# Nanobody design against a DUF86 domain-containing protein

The target was a DUF86 domain-containing protein from the Microgenomates group. The binding site was mostly helical, combining nonpolar side chains with several acidic and basic ones, and took in a short stretch of loop.

Target sequence: MKKIPTPYLEDILKSIQLIEAYLEKIDKNKQIFEADTEKQDSIIRRLEIIGEATKRLRTDFTDQFANIPWRKMTGMRDVLIHDYDEVDLELVWNVVIDELPELKRSINKIIAADSSI

Starting nanobody: QVQLQESGGGLVQTGGSLRLSCKASGRTFIISKMAWSRQAPGKQREFVASIAWSTGNTYYSGSVKGRFTVSRDNAKETVYLQMNDLKPEDSAVYYCAALELFAILGFREDDIYWGRGTQVTVSS

Computed backbone of the complex, before any changes:
């Protein structure tokens, strides 16, 4: 069994935590998000970093945790950004509000299992 | 991969209550959320309620909020829908669904697993 790639998983968690901080600064308000290009760009950049960190994970590790959609995480940018760099803001919002909390919990479980006995 | 079996449907009077159950089996560790949807004859399937598997966070459609409660029993791999104060417009086939994490991104059609449904009929 391969070692748990804790540094890459921590990079994913750090990016999620930064997104959470950005959302708190706008009171998790969708209308403010849709008008705030700086927050939009910051959040999208963190989502891209999540995808890049995921690409560094070996297949023998990701196969052990099939409940996490590693492939969707690596391909996420291409779904969120259309041709001519047009951002799907509705989908970005849904990902960060509805999906990232469950991802964060799943990643934390992996790290906790590695650090236990 | 995941199989879902609903139960608990039936005939009930207006104002009555029913409790639906949905038992998951197979590769249940891939489940991120469980949801209830319903479909009346000639209508499109509509969202009723959902519950996040690990957090327990719940969401309800406006038409059922305050009357329906979704809950889970992770040890039994079962989700429940408690339906109170039932109305004739609640009559439908109720479907259980299991959603993988990031199913909203839409990469694969099999990111959502559906049960066979259970009929709920609310008489006047």
């Amino acid at each position: 069994m391969k070692k748990i790639p804790t540094p890459y998983l921590e990079d994913i968690l750090k990016s999620i935590q930064l997104i959470e901080a950005y959302l708190e600064k706008i009171d998790k308000n969708k209308q403010i998000f849709e008008a705030d290009t700086e927050k939009q760009d910051s959040i999208i950049r963190r989502l891209e970093i999540i995808g890049e960190a995921t690409k560094r994970l070996r297949t023998d590790f990701t196969d052990q945790f099939a409940n996490i959609p590693w492939r969707k995480m690596t391909g996420m940018r291409d779904v969120l950004i259309h041709d001519y760099d047009e951002v799907d803001l509705e989908l970005v919002w849904n990902v960060v509000i509805d999906e990232l909390p469950e991802l964060k919990r799943s990643i934390n479980k992996i790290i906790a299992a590695d650090s236990s006995i | 991969q995941v199989q879902l079996q609903e139960s608990g449907g039936g005939l009930v009077q207006t104002g009555g209550s029913l409790r639906l159950s949905c038992k998951a089996s197979g590769r249940t560790f891939i489940i991120s959320k469980m949801a209830w949807s319903r479909q009346a004859p000639g209508k499109q399937r509509e969202f009723v309620a959902s519950i996040a598997w690990s957090t327990g966070n719940t969401y309800y459609s406006g038409s059922v909020k305050g009357r329906f409660t979704v809950s889970r029993d992770n040890a039994k791999e079962t989700v429940y829908l408690q339906m109170n104060d039932l109305k004739p417009e609640d009559s439908a086939v109720y479907y259980c669904a299991a959603l993988e994490l990031f199913a909203i991104l839409g990469f694969r059609e099999d990111d959502i697993y559906w049960g066979r449904g259970t009929q709920v009929t609310v008489s006047s």

Numbering is sequential along each chain and follows no antibody scheme. All structures and binding outcomes were computed, not measured, and may be mistaken. Each trial changed the best binder so far, called the template, and was compared with it.

## 1. Ile30→Ser, Ile31→Val

According to the prediction, the Ile30→Ser, Ile31→Val variant bound better than the starting design. In CDR1, Ile30 had simply rested against the target's loop residue Asn67. Ser30 hydrogen-bonded to target Asn67 and Ser106, added a backbone-to-backbone bond with Asn67 and packed against Glu102. Ile31 had made no lasting contact, and Val31 only grazed target Glu102. A small hydroxyl side chain plausibly suited this polar patch, though neither change was tested alone. Both entered the template.

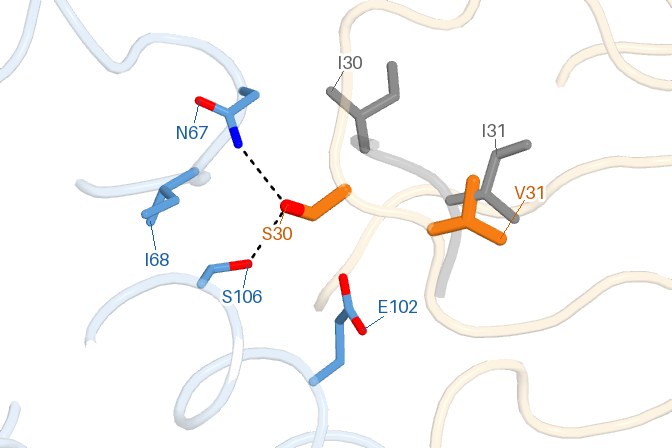
Ile30→Ser and Ile31→Val near target Asn67, Glu102 and Ser106, with old side chains gray, new ones orange and target residues blue. Dashes in these pictures mark polar contacts in a single prediction; the text goes by what most predictions agree on, which may be fewer bonds.

## 2. Ser30→Asn, Ile104→Arg

For Ser30→Asn with Ile104→Arg, the predicted verdict was a greatly impaired binder. Asn30 still reached target Asn67 but lost the contacts with Ser106 and Glu102. In CDR3, Arg104 lay against target Leu91 and Asn94 as isoleucine had, but gave up the contact with Glu99 and formed no salt bridge despite its charge. Either change could have been responsible, and neither was kept.

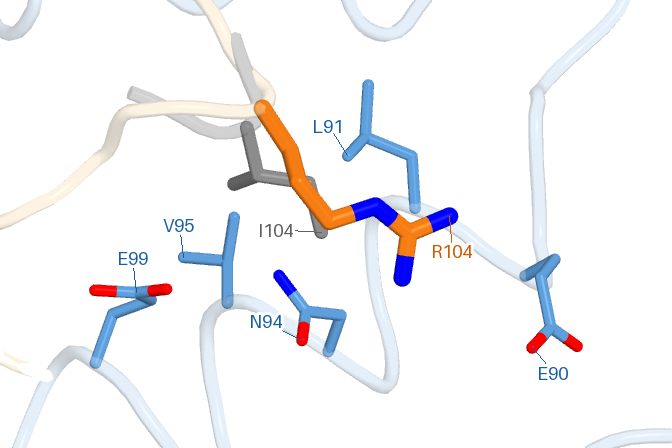
Ile104→Arg beside target Leu91, Asn94, Val95 and Glu99.

## 3. Ala52→Tyr, Ser54→Gly, Leu101→Ile

Carrying Ala52→Tyr, Ser54→Gly and Leu101→Ile, the binder was predicted to bind worse than the template. In CDR2, Tyr52 kept alanine's packing on target Asp98 and also reached Glu99 and Glu102. Gly54, however, held target Glu102 only through its backbone and no longer packed on Pro101. In CDR3, Ile101 lost leucine's contact with target Glu99, and the salt bridge from binder Lys33 to target Asp98 also disappeared. These losses apparently outweighed the gains, and the template stayed as it was.

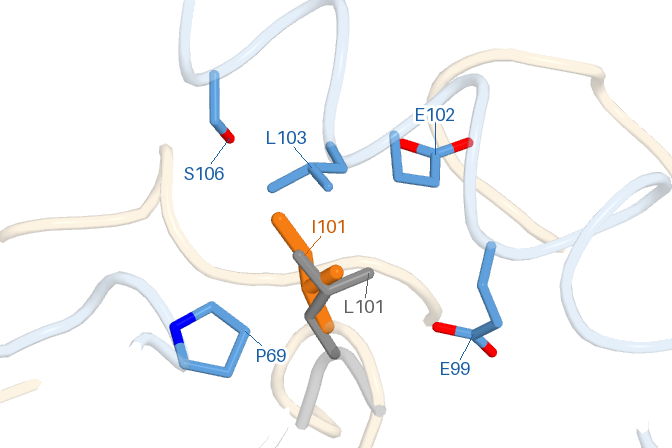
Leu101→Ile among target Pro69, Glu99, Glu102 and Leu103.

## 4. Thr55→Ser

With Thr55→Ser, the binder's predicted hold on the target tightened. Thr55 in CDR2 had packed against target Pro101, whereas Ser55 hydrogen-bonded to target Asp98. Shedding a methyl group may have let the residue settle more easily against the helix, here with its hydroxyl facing the carboxylate. Ser55 joined the template.

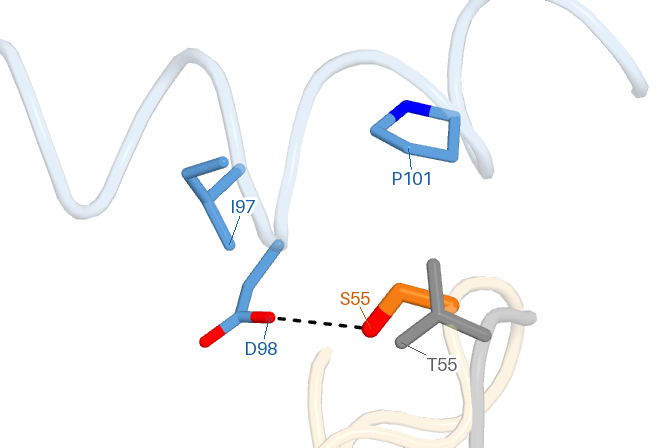
Thr55→Ser near target Ile97, Asp98 and Pro101.

## 5. Val31→Ile, Asn57→Arg, Ile104→Ala

The computed verdict on Val31→Ile, Asn57→Arg and Ile104→Ala was sharply reduced binding. No reliable placement on the target emerged, so only the old contacts could be read. Val31 had been marginal, but Asn57 in CDR2 had hydrogen-bonded to target Asp98, and Ile104 had covered target Leu91, Asn94, Val95 and Glu99. Arginine may have been too long for the first role, and alanine offered little surface and no polar group for the second. All were discarded.

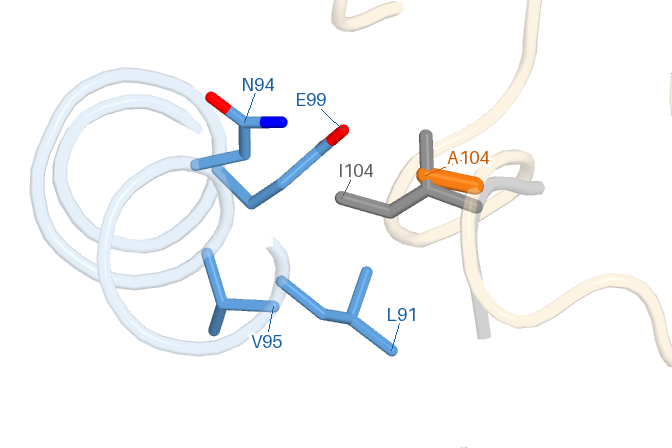
Ile104→Ala with target Leu91, Asn94, Val95 and Glu99.

## 6. Asn57→Asp, Leu101→Arg, Phe102→Trp

The Asn57→Asp, Leu101→Arg, Phe102→Trp variant was predicted to bind far worse than the template. Its position on the target was uncertain. Asp57 would have put a negative charge beside target Asp98, and Arg101 a positive one where leucine had met target Pro69 and Leu103. Trp102 enlarged a CDR3 ring already surrounded by target Pro69, Lys72, Met73, Glu99, Leu100 and Leu103. Any of these could have done the damage, and none was retained.

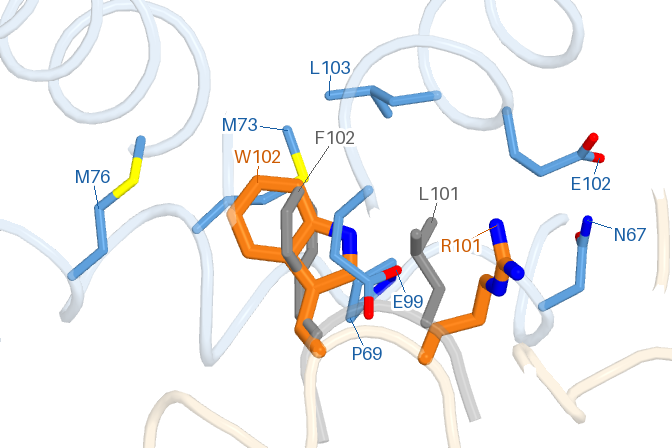
Leu101→Arg and Phe102→Trp near target Pro69, Met73, Glu99 and Leu103.

## 7. Ile104→Ser

For Ile104→Ser alone, the modelled verdict was an impaired binder. Serine traded isoleucine's packing on target Leu91, Asn94, Val95 and Glu99 for a hydrogen bond to Asn94. In CDR1, binder Ser32 also lost its hydrogen bond to target Glu99, and Lys33 its salt bridge to Asp98. In this setting the new bond seemingly did not repay the losses, so the template kept Ile104.

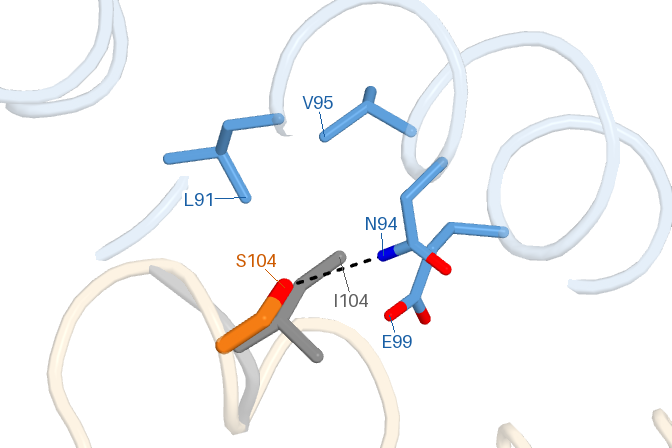
Ile104→Ser facing target Leu91, Asn94, Val95 and Glu99.

## 8. Phe29→Gly

Carrying Phe29→Gly, the binder was expected to bind less well than the template. Phe29 in CDR1 had only brushed target Asn67, and Gly29 made similarly faint contacts with Asn67, Glu102 and Arg105. The larger effect was next door, where binder Ser30 lost its bonds to target Asn67 and its packing on Glu102. The phenylalanine probably helped shape the loop, which flexible glycine could not do. Phe29 stayed.

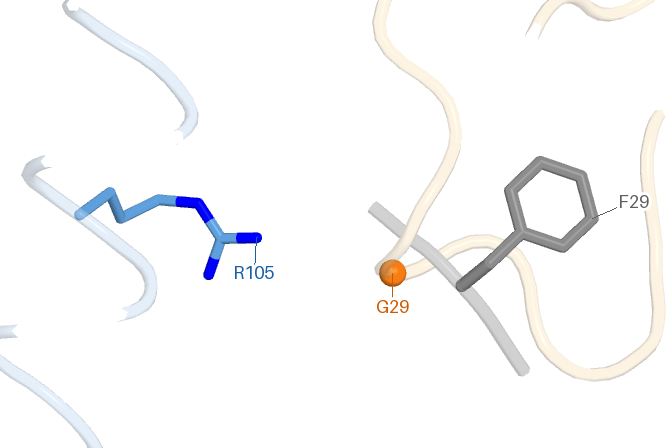
Phe29→Gly near target Arg105, with the old binder laid onto the new pose.

## 9. Ser54→Thr, Ser55→Ala, Ile104→Ser

With Ser54→Thr, Ser55→Ala and Ile104→Ser, the modelled grip on the target tightened. Thr54 preserved serine's packing on target Pro101 and Glu102 and its hydrogen bond to Glu102. Ala55 exchanged the bond to target Asp98 for packing on Pro101. Ser104 again gave up isoleucine's packing, but now hydrogen-bonded to both target Asn94 and Glu99, while binder Phe102 gained a backbone bond to target Lys72.

Since Ile104→Ser alone had been unfavorable, the CDR2 changes either outweighed its cost or created a setting that suited it. All three entered the template.

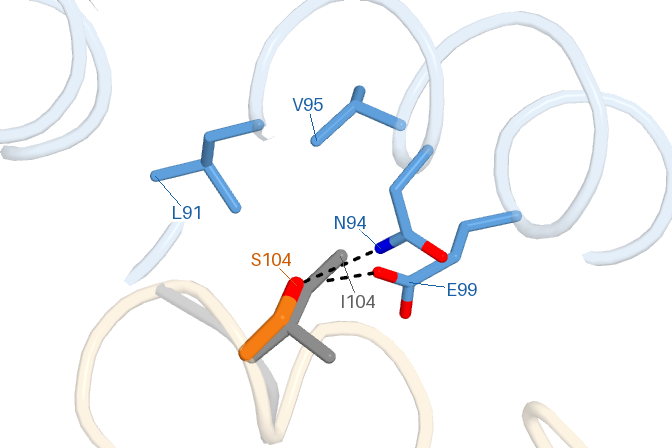
Ile104→Ser alongside target Leu91, Asn94, Val95 and Glu99.

## 10. Leu105→Tyr

The predicted verdict on Leu105→Tyr was much weaker binding. Leu105 in CDR3 had nestled among target Met76, Val79, Leu91 and Val95, a wholly nonpolar patch. With tyrosine, no dependable binding arrangement was found. The larger, rigid ring and its hydroxyl probably fitted poorly where leucine had matched in both shape and chemistry. The change was dropped.

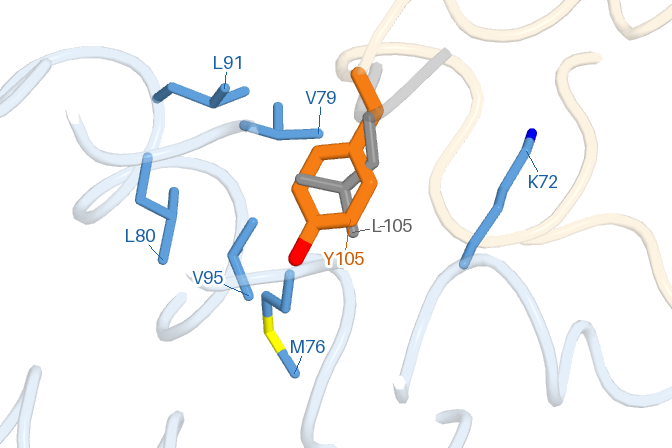
Leu105→Tyr among target Met76, Val79, Leu91 and Val95.

## 11. Phe102→His

According to the prediction, the Phe102→His variant bound far worse than the template. Phe102 had filled the pocket lined by target Pro69, Lys72, Met73, Glu99, Leu100 and Leu103, with its backbone bonded to Lys72 and Glu99. The histidine variant could not be placed with confidence. A smaller, more polar ring likely served this largely hydrophobic pocket badly, so phenylalanine remained.

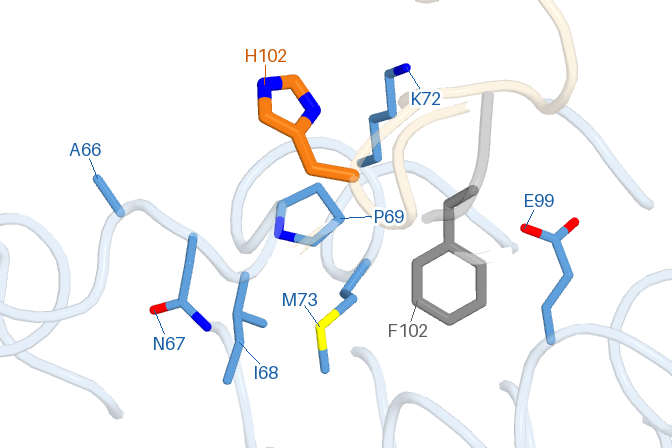
Phe102→His near target Pro69, Lys72, Met73 and Glu99, with the variant laid onto the earlier design's pose.

## 12. Tyr59→Leu, Phe102→Trp

For Tyr59→Leu with Phe102→Trp, the computed verdict was a severely impaired binder. The model gave no trustworthy complex. Tyr59 in CDR2 had both packed on and hydrogen-bonded to target Asp98, and leucine's side chain could not supply that bond. Tryptophan may also have overfilled the pocket around binder position 102. The effects could not be separated, and both changes were set aside.

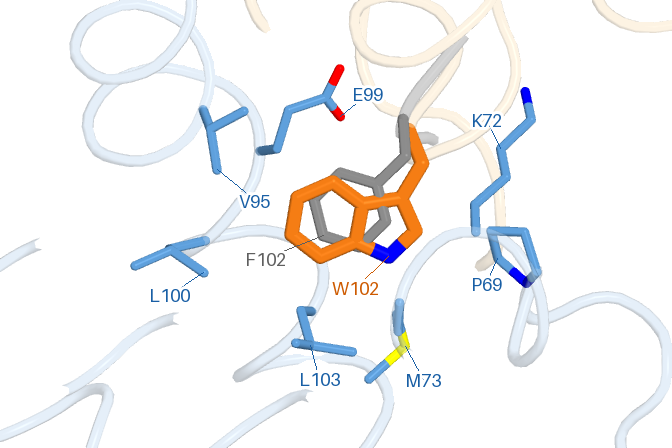
Phe102→Trp with target Pro69, Lys72, Met73, Leu100 and Leu103.

## 13. Asn57→Lys, Ala103→Gln, Ser104→His

Carrying Asn57→Lys, Ala103→Gln and Ser104→His, the binder was predicted to bind much worse than the template. Its docking was unresolved. Asn57 had bonded to target Asp98, Ala103 in CDR3 had skimmed target Lys72 and Glu99, and Ser104 had bonded to target Asn94 and Glu99. Every replacement was larger, so crowding was a possible cause, even though lysine's charge complemented Asp98. The template was unchanged.

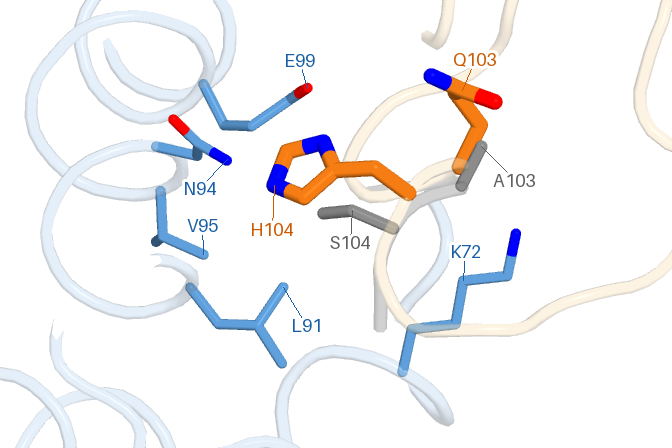
Ala103→Gln and Ser104→His near target Lys72, Asn94 and Glu99.

## 14. Tyr59→Asn

With Tyr59→Asn, the predicted hold on the target loosened greatly. Tyrosine's packing and hydrogen bond with target Asp98 both vanished, and Asn59 found no stable partner on the target. Asparagine can donate hydrogen bonds, but was probably too short to reach. The position appeared to need tyrosine's length as well as its hydroxyl, and Tyr59 was retained.

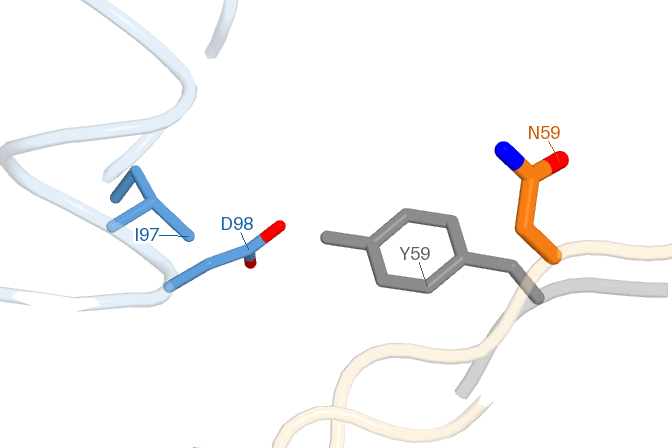
Tyr59→Asn near target Ile97 and Asp98.

## 15. Phe29→Leu, Leu105→Lys

The modelled verdict on Phe29→Leu with Leu105→Lys was greatly reduced binding. No convincing bound structure resulted. Leu29 replaced a ring that had scarcely met target Asn67 but may have supported CDR1. Lys105 would have brought a charge into the nonpolar patch at target Met76, Val79, Leu91 and Val95. That seemed the likelier problem, although it was not tested alone. Neither change was kept.

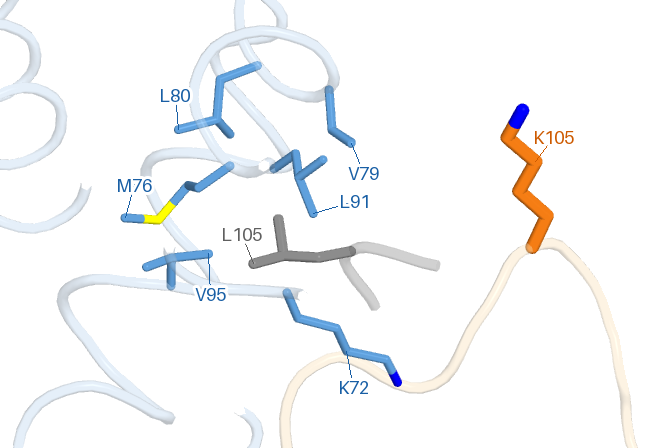
Leu105→Lys near target Met76, Val79, Leu91 and Val95, with the variant laid onto the earlier design's pose.

## 16. Phe102→Trp, Leu105→Val

The Phe102→Trp, Leu105→Val variant was computed to bind far worse than the template. Its binding mode could not be established. Both changes preserved hydrophobic character but altered size: tryptophan may have crowded the pocket at target Pro69 and Met73, while valine may have fallen short of target Met76 and Val79. Both were rejected.

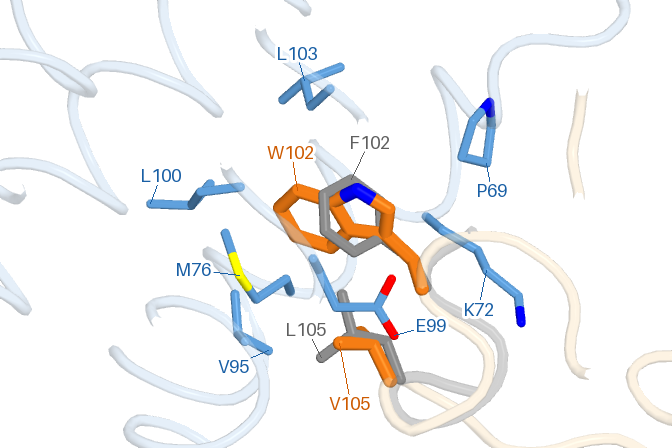
Phe102→Trp and Leu105→Val near target Pro69, Met76, Val95 and Leu103.

## The resulting design

The best design came from trial 9 and differed from the start by Ile30→Ser, Ile31→Val, Ser54→Thr, Thr55→Ala and Ile104→Ser. It was predicted to bind far better than the start, with a confidently modelled interface.

Final sequence: QVQLQESGGGLVQTGGSLRLSCKASGRTFSVSKMAWSRQAPGKQREFVASIAWTAGNTYYSGSVKGRFTVSRDNAKETVYLQMNDLKPEDSAVYYCAALELFASLGFREDDIYWGRGTQVTVSS

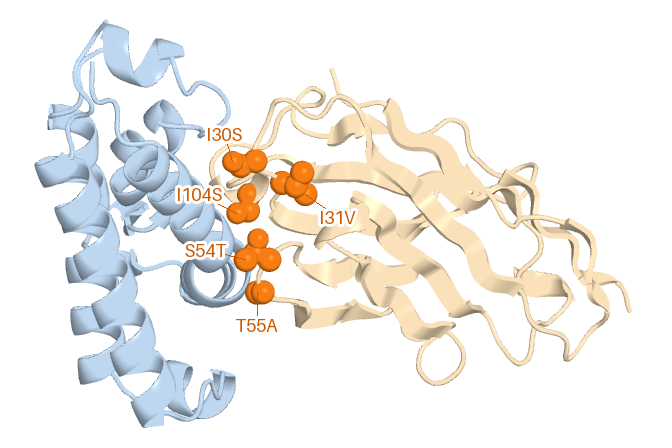
The whole final complex, with the target pale blue, the binder pale orange and side chains that differ from the start as orange spheres.

## What this target wants from a binder

The predictions favored a closely fitted hydrophobic core in CDR3: Phe102 in the pocket at target Pro69, Met73, Leu100 and Leu103, Leu101 beside it, and Leu105 on target Met76, Val79, Leu91 and Val95. Every variant that replaced these residues fared worse, though only Phe102→His and Leu105→Tyr were tested singly.

Around that core, the predictions favored hydrogen-bond donors of the right reach. Binder Tyr59 and Asn57 met target Asp98, Ser32 met Glu99, Thr54 met Glu102, and Ser30 met Asn67 and Ser106. Salt bridges joined binder Lys33 to target Asp98 and binder Asp111 to target Lys72. Small residues suited binder position 55, while serine at 104 succeeded only alongside Thr54 and Ala55.

The predictions argued against changing the size or polarity of the core, shortening Tyr59, or putting glycine at binder position 29. Adding arginine or lysine near the target's acidic residues never produced a better predicted binder, although those changes always came with others.